# A minibinder against an anti-sigma factor antagonist

The starting design is an 82-residue minibinder with three helices and no reliably predicted way of sitting on its target, an anti-sigma factor antagonist from a Verrucomicrobiota bacterium. Every structure and every effect on binding described here is computed rather than measured.

Target sequence: MQIIVKKKDPAIILSIHGHFNAGDAPEFERIFNQHLDAGERRFVLNMAELTLINSAGLCSILATAKKIKERDGNLVVCALQGEALKVFEISGFTALFSLYPTEAAALKQV

Starting design: NEEEDEEELRKEKEELEKQEDKIIEALSKDIEEALKPFSEFLDYVDGFREKAEEKKMSKKTYKKFKKIVKAIAKKLAKLFAN

In silico complex, binder last:
Amino acid sequence: MQIIVKKKDPAIILSIHGHFNAGDAPEFERIFNQHLDAGERRFVLNMAELTLINSAGLCSILATAKKIKERDGNLVVCALQGEALKVFEISGFTALFSLYPTEAAALKQV
Amino acid sequence: NEEEDEEELRKEKEELEKQEDKIIEALSKDIEEALKPFSEFLDYVDGFREKAEEKKMSKKTYKKFKKIVKAIAKKLAKLFAN
Repeated sequence: MQIIVKKKDPAIILSIHGHFNAGDAPEFERIFNQHLDAGERRFVLNMAELTLINSAGLCSILATAKKIKERDGNLVVCALQGEALKVFEISGFTALFSLYPTEAAALKQV
Repeated sequence: NEEEDEEELRKEKEELEKQEDKIIEALSKDIEEALKPFSEFLDYVDGFREKAEEKKMSKKTYKKFKKIVKAIAKKLAKLFAN
């Protein structure tokens, strides 16, 4: 897994590339915690390059979303597609997040 | 057949609702307590996806199963909003 971070004031955009598995959760959570501790509160999770995710990755995203909300932040998700979208749908995860078709749409609502 | 599929789906709905209850109880404490039962719920749901991909269950049964999971997820989403 690779995470690419961009800043587009007032938001931080994290783009997830590849497979998100249990081994990837610590790095994902560390990056979010660093930005939360720095005072960032508006987050976009861009899933355009996410190819696969399992239950450990989903739980990591959920735990992160809770931490963001505890600090009065917001996390939105965009560009979910392919097999990752199918996993989100069958897991009911699509009901847990604000989902947008594009990064631009997500930035307007974050 | 449809009767066997419906009875199996009824049993699966009861199991999913039991797991939902575990998640809700854990969430009343905090989200960290809910992560383990939620992971177990997700793994259980993925087992049905594997069965559907291997054609060990009908497309109709799988579609009905997905509706049940979606309903549970909507309830969980409301709890996370609190």

Each variant is made from, and compared with, the best design so far, called the parent sequence. All replacements are in the binder.

## Helices 2 and 3

Is changing leucine 42 to asparagine and valine 45 to glutamine predicted to be beneficial, detrimental or neutral?

Detrimental. Both replacements make helix 2 more polar, but neither design has a dependable pose, so contacts cannot explain the loss.

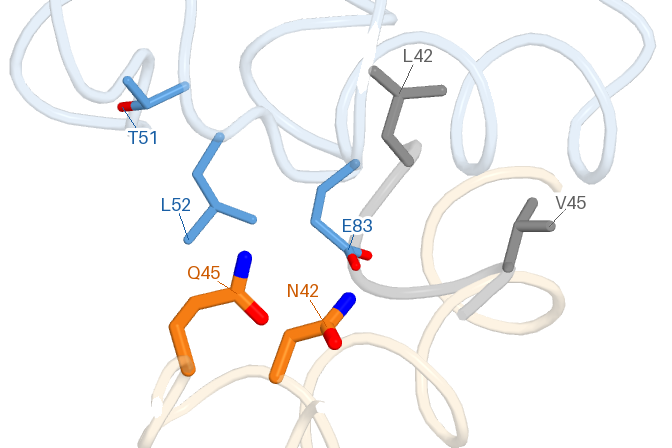
Leucine 42 to asparagine and valine 45 to glutamine are overlaid near target Thr51, Leu52 and Glu83, with old side chains gray, new ones orange and target residues blue. Dashes in these pictures mark polar contacts in a single prediction; only those that persist from model to model count as bonds in the text.

Would you expect lysine 74 to isoleucine and alanine 77 to glutamine to help this binder engage the target?

No, they should hinder engagement. With these helix 3 replacements the binder still finds no definite position, and the cause remains unclear.

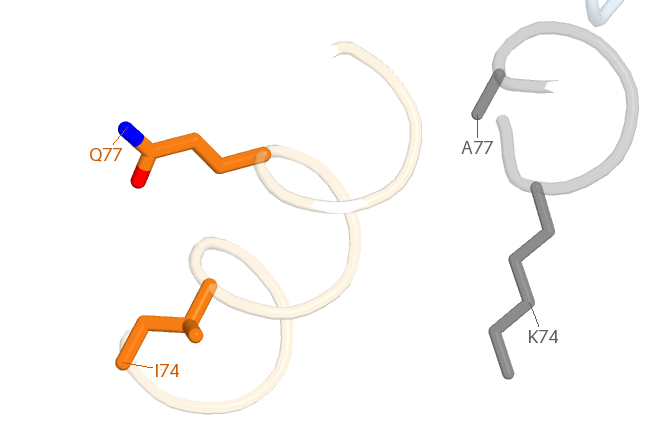
An overlay shows lysine 74 to isoleucine and alanine 77 to glutamine, with no target residue close enough to draw.

## The binder's C-terminal end

Is predicted binding better after lysine 63 to glutamate, valine 69 to alanine and phenylalanine 80 to tyrosine, or not?

It is worse. Placement remains uncertain, so no contact can be blamed, and the starting design stays the parent sequence.

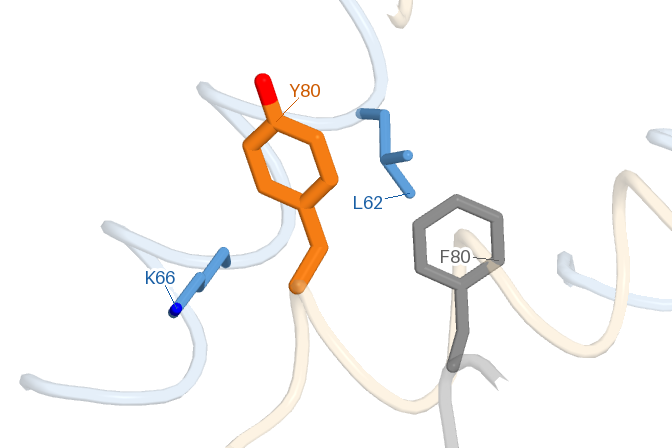
Phenylalanine 80 to tyrosine is overlaid beside target Leu62 and Lys66.

Which prediction fits alanine 77 to glutamine with alanine 81 to leucine: beneficial, detrimental or neutral?

Beneficial, and both are carried forward. The binder now adopts a defined pose. Its Gln77 rests against target Leu96 and hydrogen bonds to that residue's backbone, while its Leu81 meets target Leu62, Ala65 and Lys66. The longer side chains plausibly reach surface that alanine cannot. Gln77 also appeared in an earlier losing variant, and neither replacement can be credited alone.

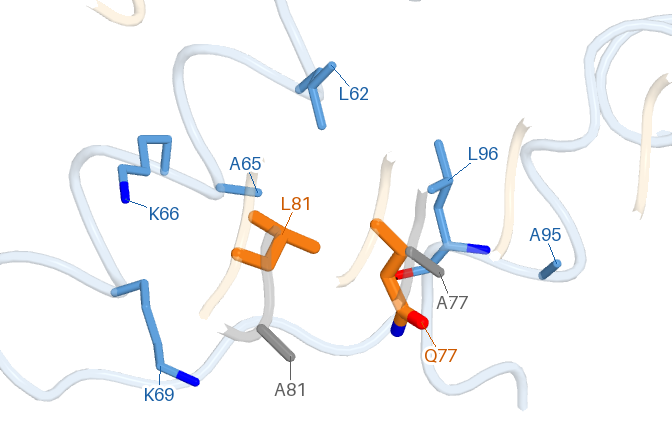
Alanine 77 to glutamine and alanine 81 to leucine appear with target Leu62, Ala65, Lys66 and Leu96.

Should lysine 66 to leucine, glutamine 77 to serine and phenylalanine 80 to aspartate help engagement?

No, they should hinder it severely, and the pose becomes uncertain. In the parent sequence, binder Lys66 touches target Ile90, binder Gln77 holds target Leu96, and binder Phe80 lies on target Leu62. Serine may be too short, and a charged aspartate probably suits a leucine surface poorly.

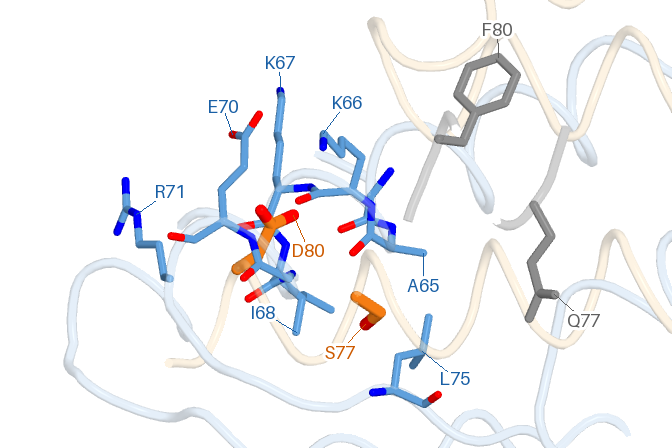
Phenylalanine 80 to aspartate and glutamine 77 to serine are overlaid near target Ala65, Lys66 and Lys69.

Does modelled binding improve after serine 28 to lysine, valine 69 to alanine and phenylalanine 80 to tyrosine?

No, it is far worse, with no reliable placement. Binder Ser28 has no lasting contact to lose, whereas Val69 and Phe80 meet target Ser91 and Leu62, respectively. Disturbing either contact could matter, but the effects cannot be separated.

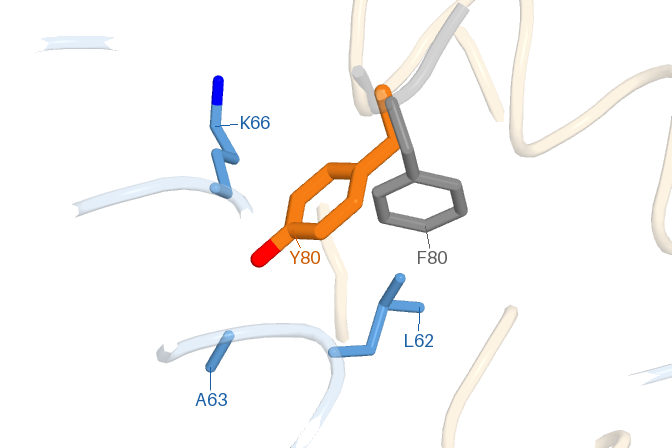
Phenylalanine 80 to tyrosine is shown with target Leu62, Ala63 and Lys66.

Are glutamate 32 to glutamine, valine 45 to isoleucine and phenylalanine 80 to aspartate together expected to be beneficial, detrimental or neutral?

Strongly detrimental, and the defined pose is lost. In the parent sequence, binder Glu32 makes no consistent contact and Val45 only grazes target Ile90 and Ser91. Suspicion therefore falls on trading the ring at position 80 for a charge, though that replacement is never tested alone.

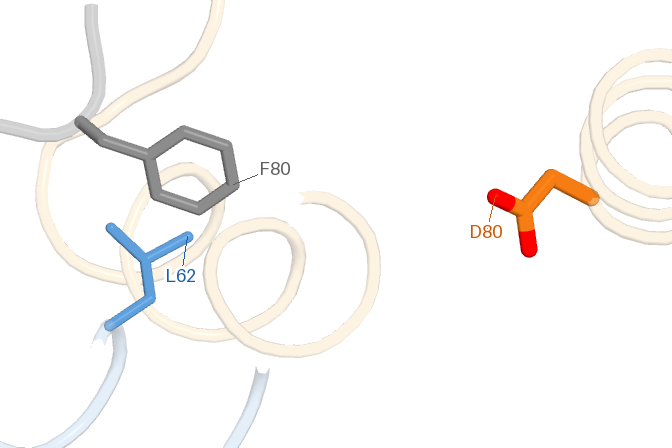
Phenylalanine 80 to aspartate is overlaid next to target Leu62.

## Position 39 and the middle of helix 3

Would you expect serine 39 to lysine, glutamate 50 to alanine and phenylalanine 65 to leucine to aid engagement?

Yes, they should help, and all three join the parent sequence. Binder Ser39 only brushes target Ser55 and Cys59, whereas lysine lies against both and against target Ala56. Its long hydrocarbon stem may supply the packing. Binder positions 50 and 65 have no steady contact before or after, but could contribute indirectly.

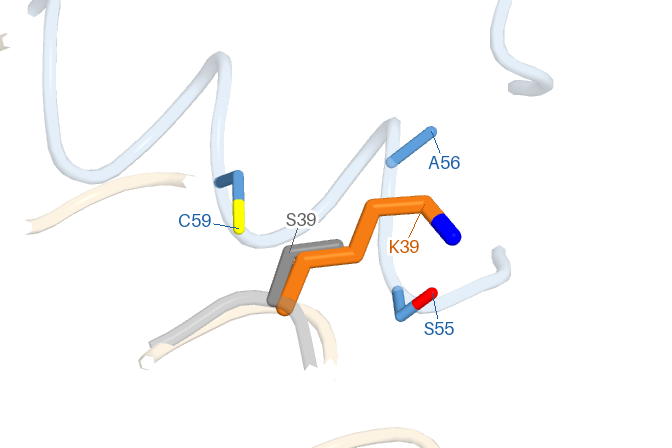
Serine 39 to lysine is shown beside target Ser55, Ala56 and Cys59.

Is computed binding better after lysine 39 to valine and lysine 74 to arginine, or not?

It is much worse. Binder Val39 keeps target Cys59 but loses Ser55 and Ala56, and binder Leu35 shifts from target Ala63 to Cys59. Binder Arg74 touches target Ala95 just as lysine does. Valine, short and less suited to helices, is thus the likelier cause.

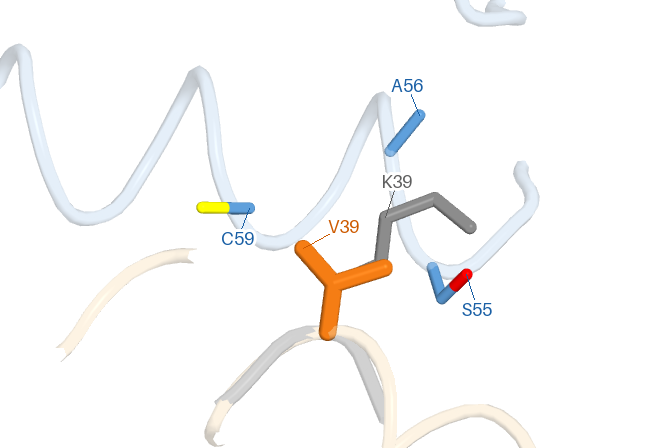
Lysine 39 to valine appears with target Ser55, Ala56 and Cys59.

How would you label the predicted effect of alanine 73 to serine: beneficial, detrimental or neutral?

Neutral, so the parent sequence stays. Serine keeps alanine's packing against target Gly92 and Leu96 and adds a hydrogen bond to the backbone of target Ser91. That bond may only repay the cost of removing water from the hydroxyl.

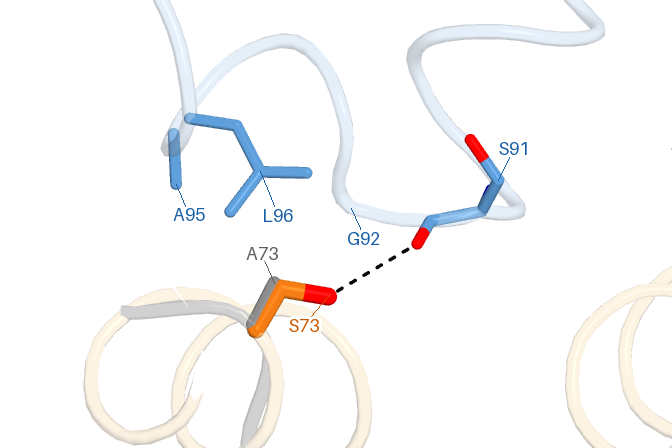
Alanine 73 to serine is shown among target Ser91, Gly92, Ala95 and Leu96.

Should lysine 39 to leucine, valine 69 to histidine and glutamine 77 to leucine help the binder engage?

No, they should hinder it greatly, leaving no trustworthy pose. All three alter contacts: binder Lys39 with target Ser55, Ala56 and Cys59, Val69 with target Ser91, and Gln77 with target Leu96. Histidine may crowd its site, or leucine may suit these partly polar surroundings less well than a long, polar-tipped side chain.

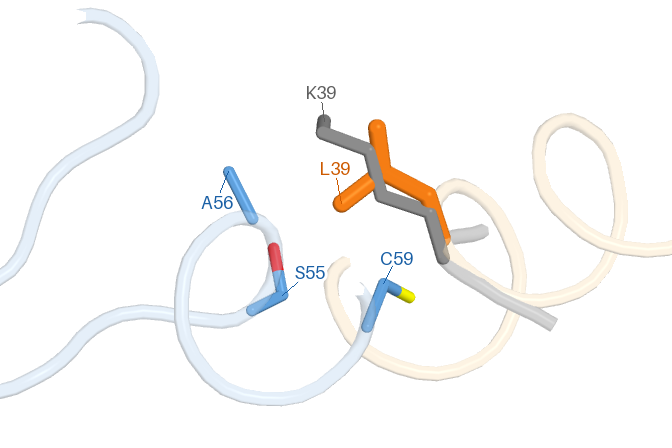
Lysine 39 to leucine is drawn with target Ser55, Ala56 and Cys59.

## Around target Ile90 and Ser91

Is predicted binding better after leucine 42 to valine, phenylalanine 48 to methionine and lysine 66 to tyrosine?

No, it is far worse, and the binder's position becomes unclear. In the parent sequence, Leu42 nestles among target Ser55, Leu58, Ser91 and Phe93, while binder Phe48 and Lys66 touch target Ile90. Valine may underfill the leucine's site, and the other replacements may disturb packing around target Ile90.

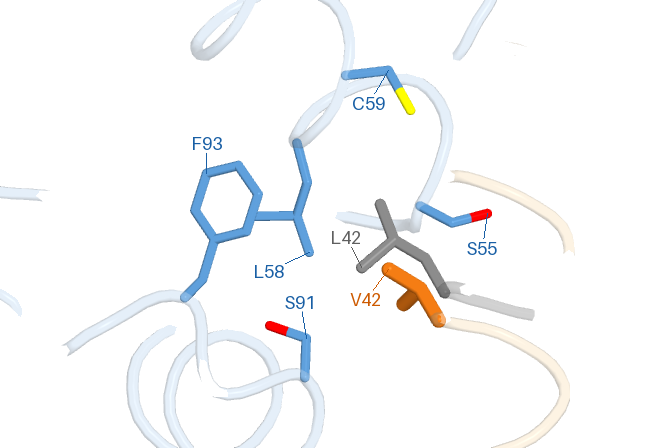
Leucine 42 to valine appears among target Ser55, Leu58, Ser91 and Phe93.

Is lysine 67 to asparagine predicted to be beneficial, detrimental or neutral?

Neutral, and it is not kept. Neither side chain makes lasting contact with the target, which probably explains the tolerance.

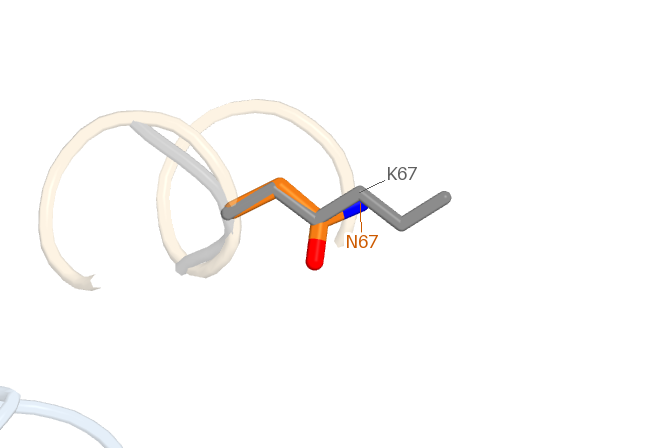
Lysine 67 to asparagine is shown with no target residue near enough to draw.

Would you expect glutamate 3 to serine and valine 69 to alanine to help engagement?

No, they should hinder it considerably. Binder position 3 has no steady contact either way, but Ala69 loses valine's contact with target Ser91. Binder Ile31, Leu35 and Lys70 also lose target Lys66, Ala63 and Ala95, respectively, although binder Gln77 gains a hydrogen bond to the backbone of target Ser91. This suggests a wider loosening in this particular parent sequence.

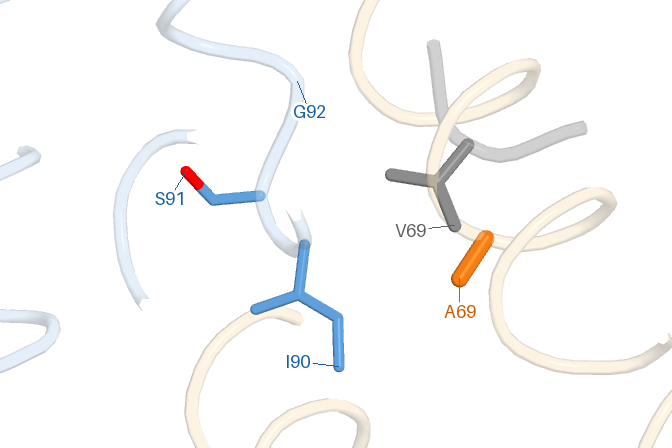
Valine 69 to alanine is shown near target Ile90, Ser91 and Gly92.

## Along helix 3 and the start of helix 2

Is modelled binding better after alanine 73 to serine, lysine 74 to glutamine and phenylalanine 80 to tyrosine, or not?

Better, yes, and all three are kept. Binder Tyr80 retains the contact with target Leu62 and the backbone hydrogen bond to target Lys66, and adds packing against target Ala63 and Lys66. Binder Ser73 trades packing on target Gly92 and Leu96 for a hydrogen bond to the Ser91 backbone, while Gln74 still touches target Ala95.

Elsewhere, binder Val45 reaches target Ile90, Gln77 reaches target Phe93, and Asn82 hydrogen bonds to target Lys69. Binder Leu35 and Lys70 lose target Ala63 and Ala95. Since Ser73 alone was neutral, tyrosine's broader contact is a plausible contributor. Its benefit would depend on context, as both earlier Tyr80 variants, which also carried Ala69, fared worse.

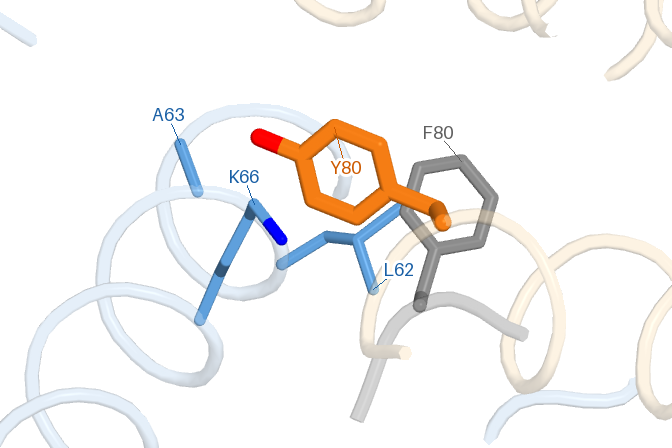
Phenylalanine 80 to tyrosine is drawn beside target Leu62, Ala63 and Lys66.

Which prediction fits alanine 34 to glycine: beneficial, detrimental or neutral?

Beneficial, and it enters the parent sequence. Neither residue touches the target consistently, and binder Val45 loses its packing against target Ile90, so the contacts do not explain the gain.

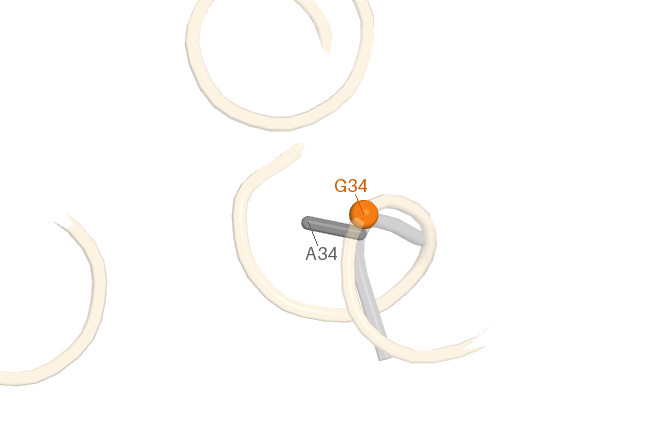
Alanine 34 to glycine appears with no target residue close enough to draw.

Should glutamate 3 to serine, valine 69 to alanine and lysine 70 to serine help this binder engage?

No, predicted engagement seems unaffected, and the parent sequence stays. Binder position 3 still has no steady contact, and positions 69 and 70 only skim the target before and after. Binder Lys66 gains a salt bridge with target Glu89, Gln74 meets target Gly92, and Gln77 hydrogen bonds to the backbone of target Ser91. Meanwhile, binder Gln77 loses target Leu96 and Leu81 loses target Ala65. These changes may cancel, and Val69 may matter less now that its contact is light.

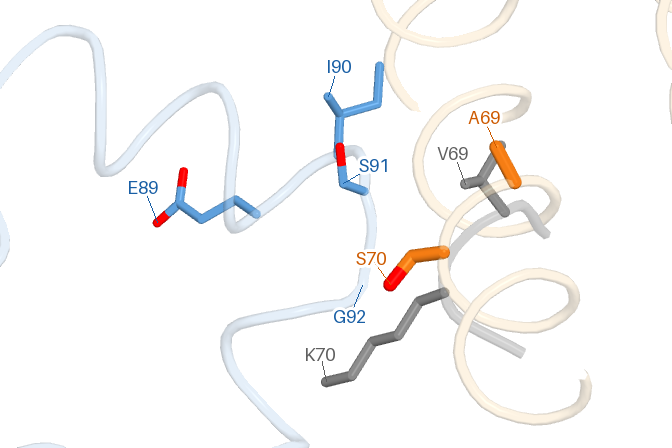
Lysine 70 to serine and valine 69 to alanine are shown with target Glu89, Ile90, Ser91 and Gly92.

## The whole interface

The best design is the variant that introduced Gly34. It has a confidently modelled interface and is predicted to bind far better than the start. It also carries Lys39, Ala50, Leu65, Ser73, Gln74, Gln77, Tyr80 and Leu81.

Final design: NEEEDEEELRKEKEELEKQEDKIIEALSKDIEEGLKPFKEFLDYVDGFRAKAEEKKMSKKTYKKLKKIVKAISQKLQKLYLN

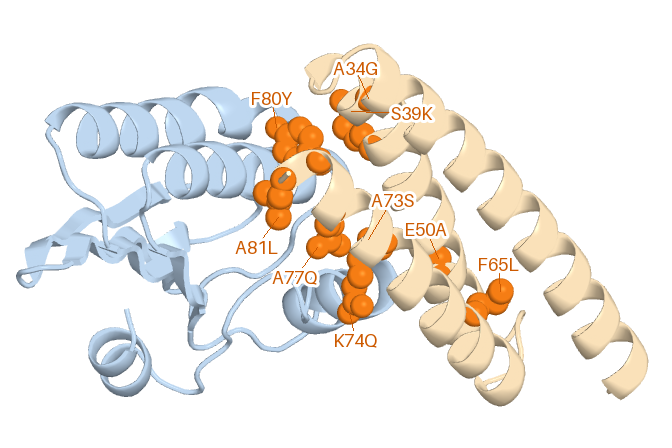
The final complex shows the target in pale blue and the binder in pale orange, with side chains that differ from the start as orange spheres.

The predictions favor large nonpolar or aromatic side chains over target Leu58, Leu62 and Phe93, supplied by binder Phe38, Leu42, Tyr80 and Leu81. Beside these, they favor long side chains with polar tips. Binder Lys39 lies along target Ser55, Ala56 and Cys59, while binder Gln77 covers target Leu62, Phe93 and Leu96 and hydrogen bonds to the Gly92 backbone.

Polar partners complete the modelled site. Binder Asp43, Ser73 and Asn82 hydrogen bond to target Ser55, the Ser91 backbone and Lys69, respectively. Binder Arg49 forms a salt bridge with target Glu83 and joins binder Tyr62 and Lys66 around target Ile90.

The predictions disfavor variants with aspartate at binder position 80, valine or leucine at 39, serine or leucine at 77, or valine or asparagine at 42, though each came with other replacements. Shrinking binder Val69 looks risky where it packs against the target. Overall, they favor keeping the hydrophobic patch covered, with polar groups at its edges, and an extra hydrogen bond alone need not bring a gain.